The target is a subtilisin inhibitor-like protein from Antricoccus suffuscus.

Target sequence: MYPTVHIDHFQSPSGNLACMIIDDGSAPSSVRCDVLSHTFTPPQEPPGGCGATGFGSSIALAPGVPARFICAGDTVADPSLPVLAYGTTSVVGTFSCDSKEDGIVCADLGSGHWFRIAKASYSLN

Starting binder sequence: MKIKIIRMTLLQMYNLFKKLKKDYDLEYELLEDPINFVWLQIATHKKTGKETRYYAYTNGTLKIEER

Co-folded model of the target and the binder:
């Protein structure tokens, strides 16, 4: 059972992962995590592809929807972000993110959909 | 109808929508897109009833439709 905080924009202790949670009614609800450097092979791009933006470094959830990689031409990473220490959970609205030495796991607590993102691997649900 | 397309980071979009809530009623709809989450934000001005539609893409694109 991890200690819980409520930060909506944070980075991993190494700075290689960053996440942004939106669930305050100001914008559509989501959690997105970016990995800056990864060794895993991303899934195949869907038909149509990402065009001029990148694919394979960003995973997101929306309420009630399975996790998936997304196209990203920007980043949510920033070296000045607060660190979500290993062994800590951040909860914002319906979303929960656990910081672990082997990556970050984010879940939609209402639906049970989740993802894990790390340097060497990922999981989507 | 007037259409504008603006490049804007996810954080910039979030801050824009927070500012809009002061004068607009906002509602949103998640639209199907195979590679992005696309949010349709419908902003209705609290005093005039004027409607503006914002299509927010997670890839840093904001499309604005004004009537």
């Amino acid at each position: 059972m991890y200690p819980t905080v409520h930060i909506d924009h944070f980075q991993s202790p190494s700075g290689n992962l960053a996440c942004m949670i939106i669930d305050d009614g100001s914008a559509p609800s989501s959690v997105r995590c970016d990995v800056l450097s990864h060794t895993f092979t991303p899934p195949q791009e869907p038909p149509g592809g990402c065009g001029a933006t990148g694919f394979g470094s960003s995973i997101a959830l929306a309420p009630g929807v399975p996790a998936r990689f997304i196209c990203a031409g920007d980043t949510v990473a920033d070296p000045s972000l607060p660190v979500l220490a290993y062994g800590t959970t951040s909860v914002v609205g319906t979303f929960s993110c656990d910081s672990k030495e082997d990556g970050i796991v984010c879940a939609d607590l209402g639906s049970g959909h989740w993802f894990r993102i790390a340097k060497a691997s990922y999981s989507l649900n | 109808m007037k259409i504008k397309i603006i490049r804007m980071t996810l954080l910039q979009m979030y801050n824009l929508f927070k500012k809009l809530k002061k004068d607009y009623d906002l509602e949103y709809e998640l639209l199907e897109d195979p590679i992005n989450f696309v949010w349709l934000q419908i902003a209705t001005h609290k005093k005039t009833g004027k409607e503006t539609r914002y299509y927010a893409y997670t890839n840093g694109t904001l499309k604005i439709e004004e009537r």

All structures and outcomes described here are computational predictions, not measurements.

## Mutant 1: I35A

I35A is predicted to yield a binder roughly equivalent to the starting design, which remains the reference. The binder's loop residue Ile35 rests against target Pro46 and Cys71. Alanine still reaches Pro46 and trades the Cys71 packing for a hydrogen bond between the two backbones, suggesting that a large side chain is dispensable here.

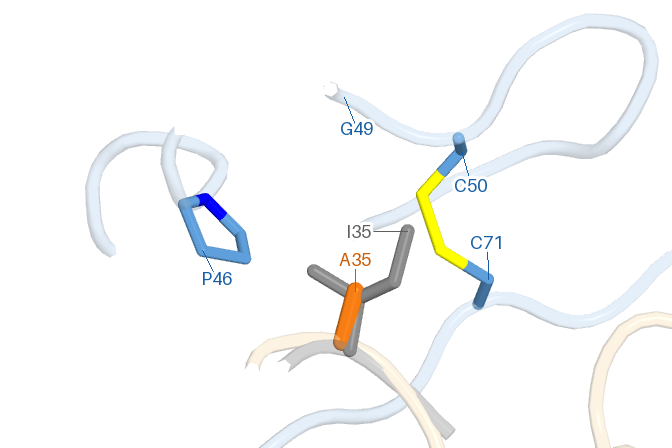
I35A near target Pro46, Gly49, Cys50 and Cys71, with the old side chain gray, the new one orange and target residues blue. Here and below, any dashes link polar atoms that lie close in one sampled model; the text counts only contacts that most of the models share.

## Mutant 2: M8K

With M8K, binding is expected to increase, and this mutant becomes the reference. Neither methionine nor lysine at this binder loop position makes steady contact with the target. Elsewhere, binder Ile35 gains target Gly49 and binder Thr58 gains target Ile70, while other contacts disappear. Lysine may suit an exposed site better, but the contacts do not explain the gain.

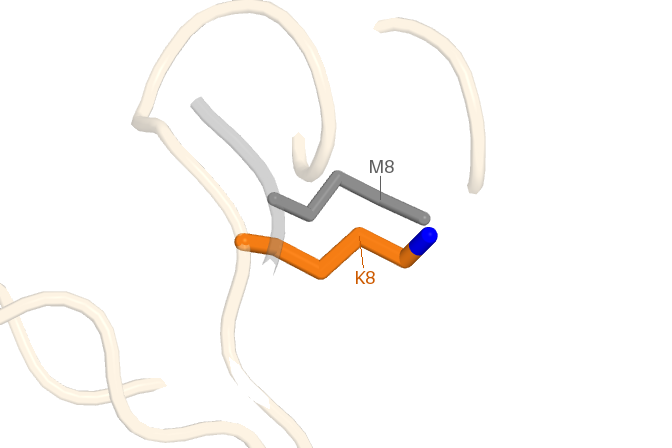
M8K, with no target residue close enough to be drawn.

## Mutant 3: Y28D+N36F+Q41M

The computed outcome of Y28D+N36F+Q41M is strongly negative for binding. In the reference, binder Tyr28 lies against target Pro28 and hydrogen-bonds to Ser29, binder Asn36 forms a backbone hydrogen bond with target Arg68, and binder Gln41 grazes the target's Ser26–Pro28 loop. The mutant cannot be placed reliably on the target, and the loss cannot be assigned to any one mutation.

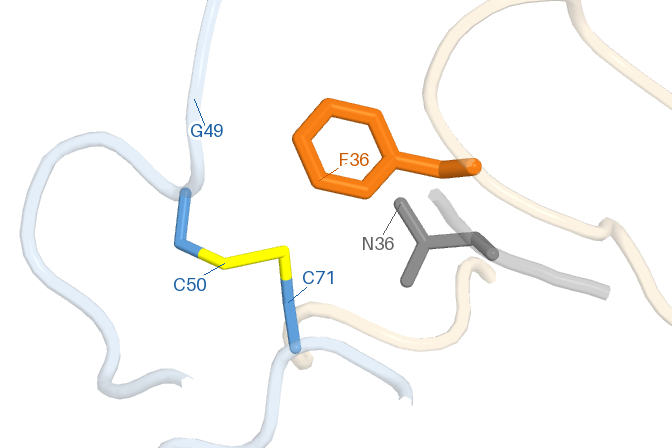
N36F, laid onto the earlier design's pose, near target Gly49, Cys50 and Cys71.

## Mutant 4: Y28V

The model suggests that Y28V lowers affinity. In the binder's second strand, valine preserves the contact with target Pro28 but cannot reproduce the tyrosine's hydrogen bond to target Ser29. That loss may matter in this background, despite new contacts from binder Asn36 to the target's Cys71 backbone and from binder Gln41 to target Pro28.

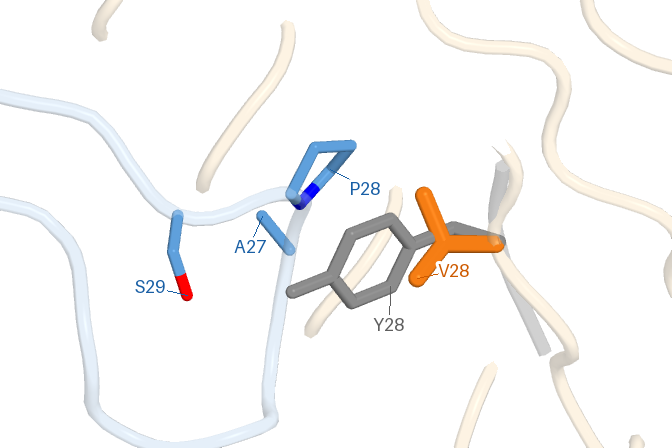
Y28V near target Ala27, Pro28 and Ser29.

## Mutant 5: F37E

For F37E, predicted affinity declines from the reference. The binder's loop residue Phe37 covers a largely nonpolar patch formed by target Ala60, Leu61, Ala62, Val65 and Arg68. With glutamate, the model finds no dependable binding arrangement. Burying a carboxylate on this surface is probably costly, even with an arginine nearby.

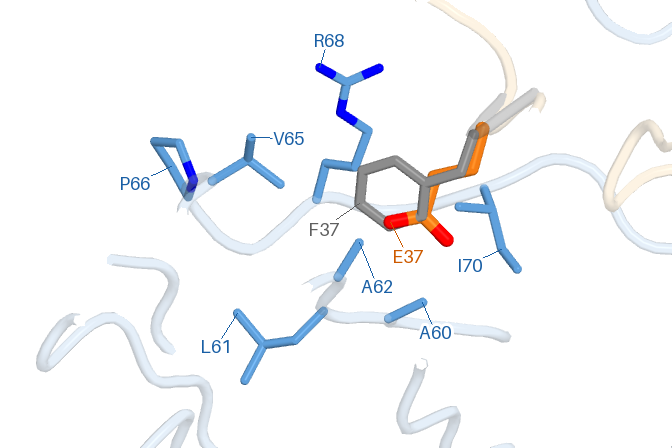
F37E, laid onto the earlier design's pose, near target residues including Ala60, Leu61, Ala62, Val65 and Arg68.

## Mutant 6: F37W

F37W is predicted to yield a looser binder. Tryptophan retains target Ala60, Leu61, Ala62 and Arg68 but loses Val65, and binder Asn59 parts from target Cys71. Aromatic character alone seems insufficient, and the larger indole may fit the patch less well than a phenyl ring.

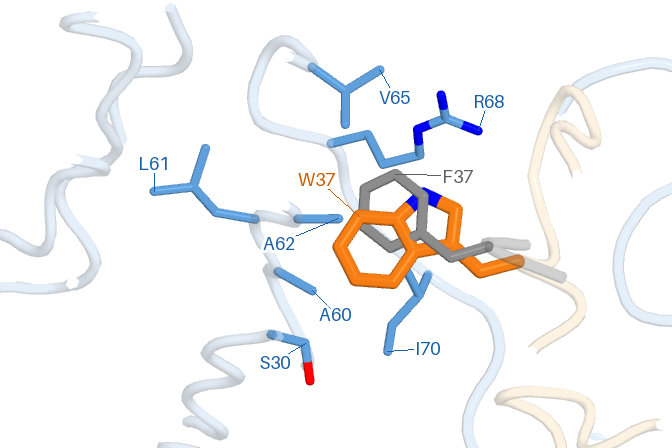
F37W near target residues including Ala60, Leu61, Ala62, Val65 and Arg68.

## Mutant 7: N59T

With N59T, binding is expected to decrease. Threonine in this binder loop keeps asparagine's contact with target Cys71 and adds Thr53. Binder Gln41 and Thr58 gain hydrogen bonds to the target backbone, while binder Leu10 loses target Ile22. These contacts offer no clear explanation, although a β-branched residue may suit the loop less well than asparagine.

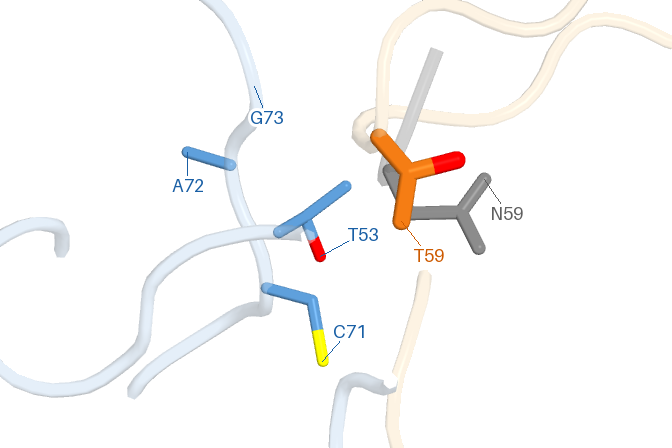
N59T near target Thr53, Cys71, Ala72 and Gly73.

## Mutant 8: M13K+Y28V+T58S

The computed outcome of M13K+Y28V+T58S is positive for binding, and all three mutations enter the reference. Binder position 13, in the helix, has no steady target contact before or after. Binder Val28 gives up the bond to target Ser29 and touches Ala27 and Pro28. Binder Ser58 exchanges threonine's packing against target Ile70 for hydrogen bonds to the backbone of Cys71 and Gly73. Binder Lys21 also gains a bond to the target's Asp24 backbone, and binder Leu30 reaches target Pro28.

The smaller serine plausibly lets its loop approach the target backbone, but its contribution is not isolated. Y28V was unfavorable alone, so its companions either outweigh or alter its effect.

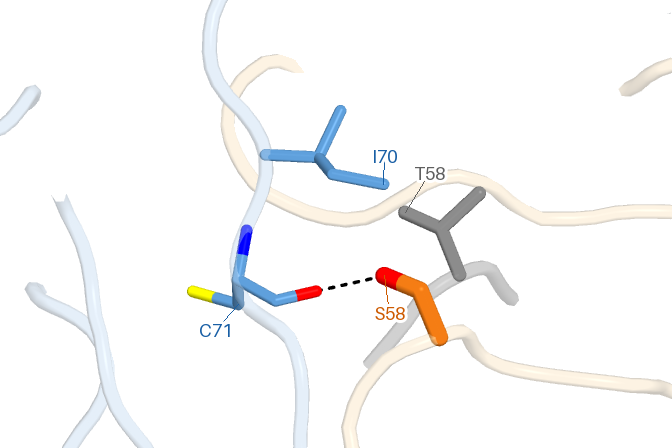
T58S near target Ile70 and Cys71.

## Mutant 9: P34V+I35V+Q41M

The model suggests that P34V+I35V+Q41M leaves affinity lower than before. Binder Val34 touches target Pro46 but lacks the proline's backbone hydrogen bond to Arg68. Binder Val35 retains isoleucine's contacts and adds target Phe55, and binder Met41 settles against target Pro28. Meanwhile, binder Lys21 and Leu30 lose target Asp24 and Pro28, respectively. The added nonpolar contact apparently fails to compensate, though no single mutation can be blamed.

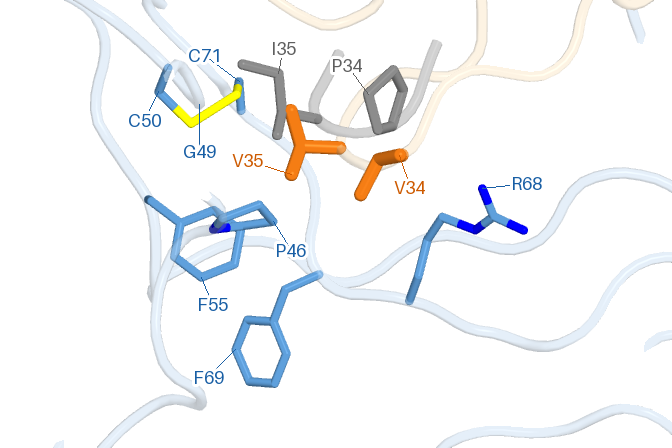
I35V and P34V near target residues including Pro46, Gly49, Phe55, Arg68 and Cys71.

## Mutant 10: P34S

For P34S, predicted affinity falls below the reference. Serine only brushes target Pro46, and the backbone hydrogen bond to target Arg68 disappears. As in the Val34 mutant, the contacts of binder Lys21 and Leu30 are lost too. Proline restricts backbone rotation, so it may hold this binder loop in a shape that positions the wider interface.

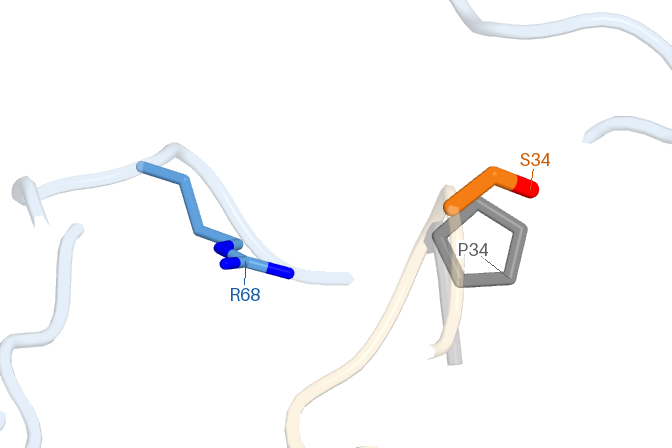
P34S near target Arg68.

## Mutant 11: K21R

K21R is predicted to yield a tighter binder and is carried into the reference. Lys21, in the binder's helix, hydrogen-bonds to the backbone of target Asp24. Arginine preserves that bond and also rests against and hydrogen-bonds to target Ser26. Its broad guanidinium group can donate in several directions, which probably suits this polar loop.

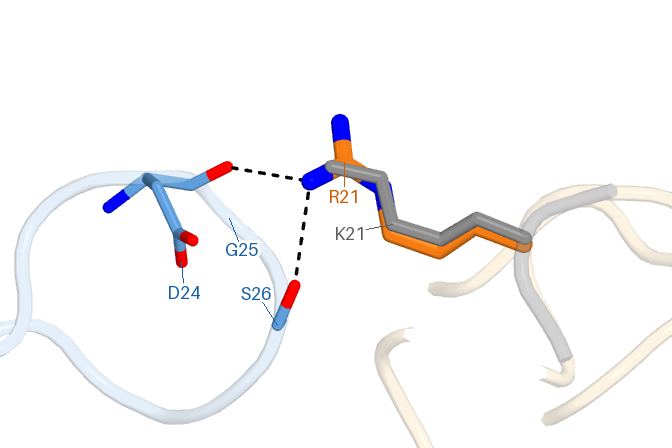
K21R near target Asp24, Gly25 and Ser26.

## Mutant 12: W39V

With W39V, binding is expected to decrease sharply. Trp39, in the binder's third strand, lies against target Ala27 and Pro28, whereas the valine mutant has no reliably modelled position on the target. Aromatic rings pair well with proline, and valine is probably too small to replace that surface.

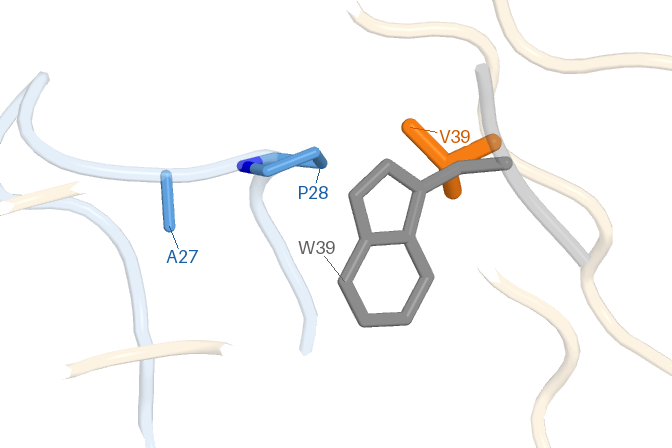
W39V near target Ala27 and Pro28.

## Mutant 13: D33S

The computed outcome of D33S is strongly negative for binding. The backbone hydrogen bond from this binder loop position to target Arg68 survives. Farther away, binder Arg21 loses its bonds to target Asp24 and Ser26, and binder Leu30 leaves target Pro28, while Leu10 and Phe17 in the binder's helix gain contacts. Aspartate may stabilize the loop or complement the charge of Arg68, but the local contacts do not explain so large a loss.

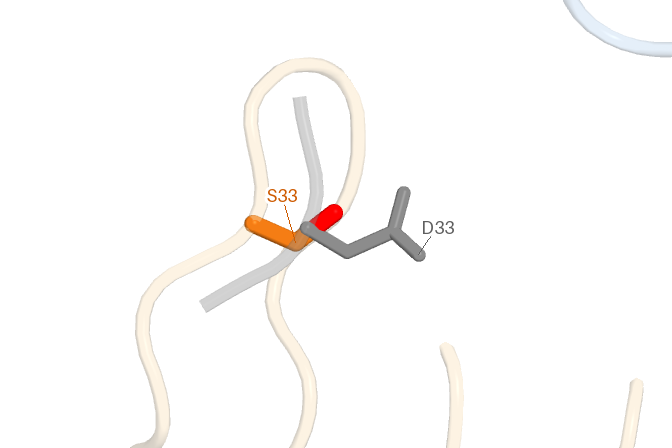
D33S, with no target residue close enough to be drawn.

## Mutant 14: T9V

The model suggests that T9V leaves affinity far lower than before. Binder Thr9 touches target Asp74, and with valine the placement of the binder becomes uncertain. The two side chains are similar in shape, which points to the hydroxyl group. It may cap the binder helix that begins at Leu10, or be better tolerated than a methyl group beside the target's carboxylate.

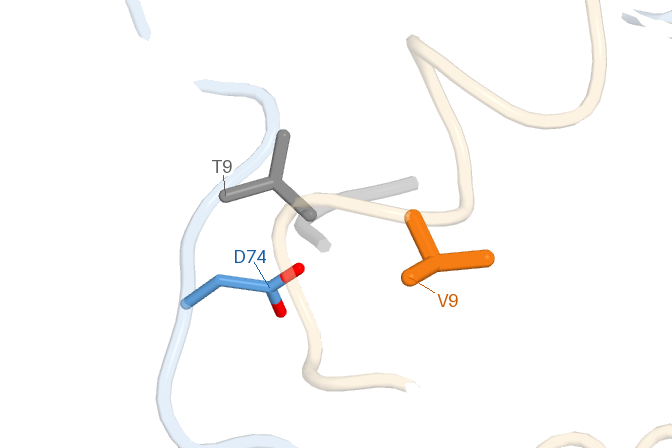
T9V near target Asp74.

## Mutant 15: F37M

For F37M, predicted affinity drops relative to the reference. Binder Phe37 now contacts target Pro28, Ser30, Ala60, Ala62 and Ile70. Methionine keeps only Ala60 and Ile70, although binder Trp39 gains target Ile22. Together with the tryptophan result, this suggests that the patch selects for shape as well as hydrophobicity.

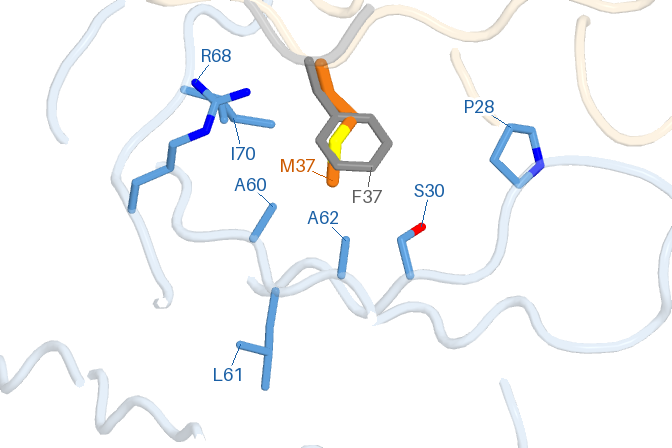
F37M near target residues including Pro28, Ser30, Ala60, Ala62 and Ile70.

## Mutant 16: L10V

L10V is predicted to yield a weaker binder. At the start of the binder's helix, valine retains the backbone hydrogen bond to target Asp74 and leans against that residue, but loses leucine's contact with target Met20. Binder Leu11 picks up Met20 instead, and binder Phe37 loses target Ala62. Leucine's longer reach and greater helical propensity may both count.

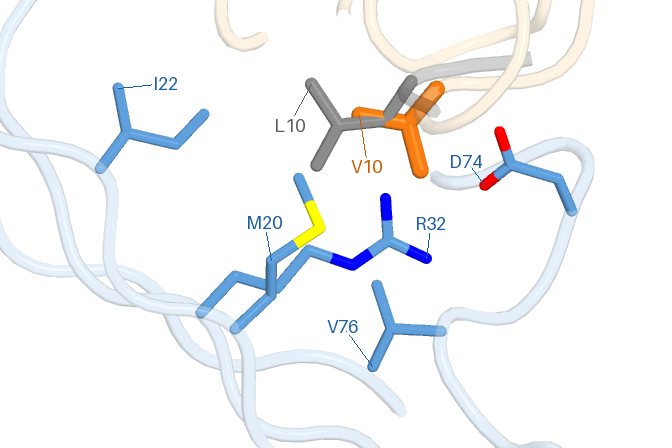
L10V near target Met20, Ile22, Arg32, Asp74 and Val76.

## Mutant 17: I35A

With I35A in the present background, binding is expected to increase, and the mutation joins the reference. Binder Ala35 keeps target Pro46, Gly49 and the backbone hydrogen bond with Cys71, shedding only the packing against Cys71. No contact is gained, so the cause is unclear, though a smaller side chain may ease crowding. The same mutation was neutral in the starting design, so its value appears to depend on the surrounding sequence.

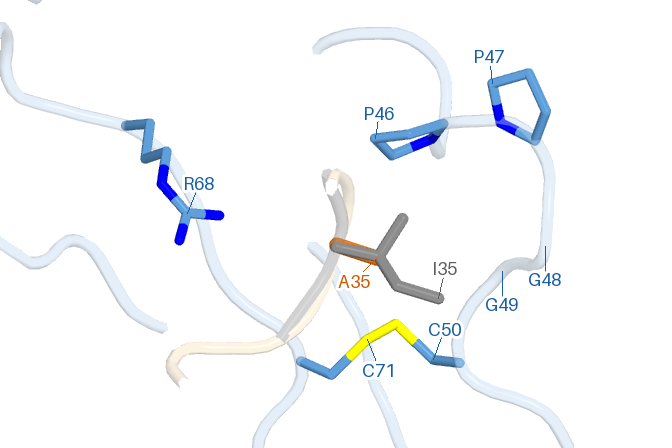
I35A near target residues including Pro46, Gly49, Cys50 and Cys71.

## Mutant 18: F37E

The computed outcome of F37E in this background is strongly negative for binding. Binder Phe37 spans target Pro28, Ser30, Ala62 and Ile70, whereas glutamate reaches only Ile70. As before, a charged side chain seems a poor substitute for a ring on this mostly nonpolar surface.

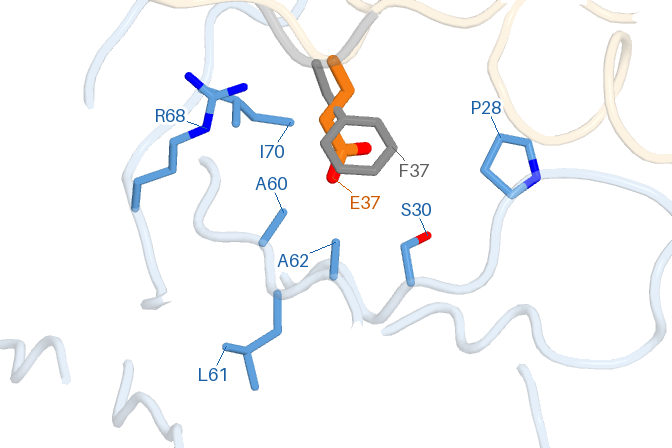
F37E near target residues including Pro28, Ser30, Ala62 and Ile70.

## The resulting design

The best design overall is mutant 17, which carries M8K+M13K+K21R+Y28V+I35A+T58S. It is predicted to bind far better than the starting design, with a confidently modelled interface.

Final binder sequence: MKIKIIRKTLLQKYNLFKKLRKDYDLEVELLEDPANFVWLQIATHKKTGKETRYYAYSNGTLKIEER

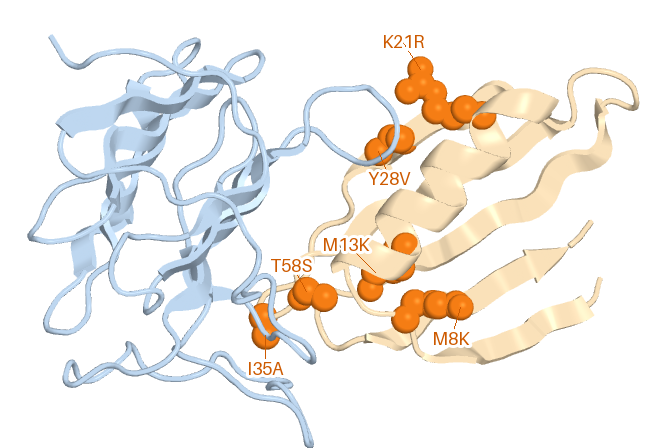
The final complex, with the target pale blue, the binder pale orange and the side chains that differ from the start as orange spheres.

## What the target wants from a binder

The predictions favor nonpolar side chains of particular size and shape at the center of the interface. Binder Phe37, over target Pro28, Ser30, Ala62 and Ile70, is preferred to tryptophan, methionine and glutamate. Binder Trp39 covers target Ala27 and Pro28, and binder Leu10 reaches target Met20; valine is disfavored at both. Binder Tyr14 also meets target Met20, Ile22, Asp24 and Ser26, but is never varied.

Around this center, the models favor hydrogen bonds to the target backbone. Arginine at binder position 21 engages the Asp24–Ser26 loop. Small residues suit the region around target Cys71 and Gly73: alanine at binder position 35, depending on background, and serine at 58, tested only in combination. Lysine is accommodated away from the interface at binder positions 8 and 13.

The predictions also favor keeping binder Thr9, Asp33, Pro34 and Asn59, which may shape the loops that present these contacts. The changes to avoid are placing a negative charge at position 37, shrinking the nonpolar anchors, and replacing these loop residues, even where the substitute adds contacts.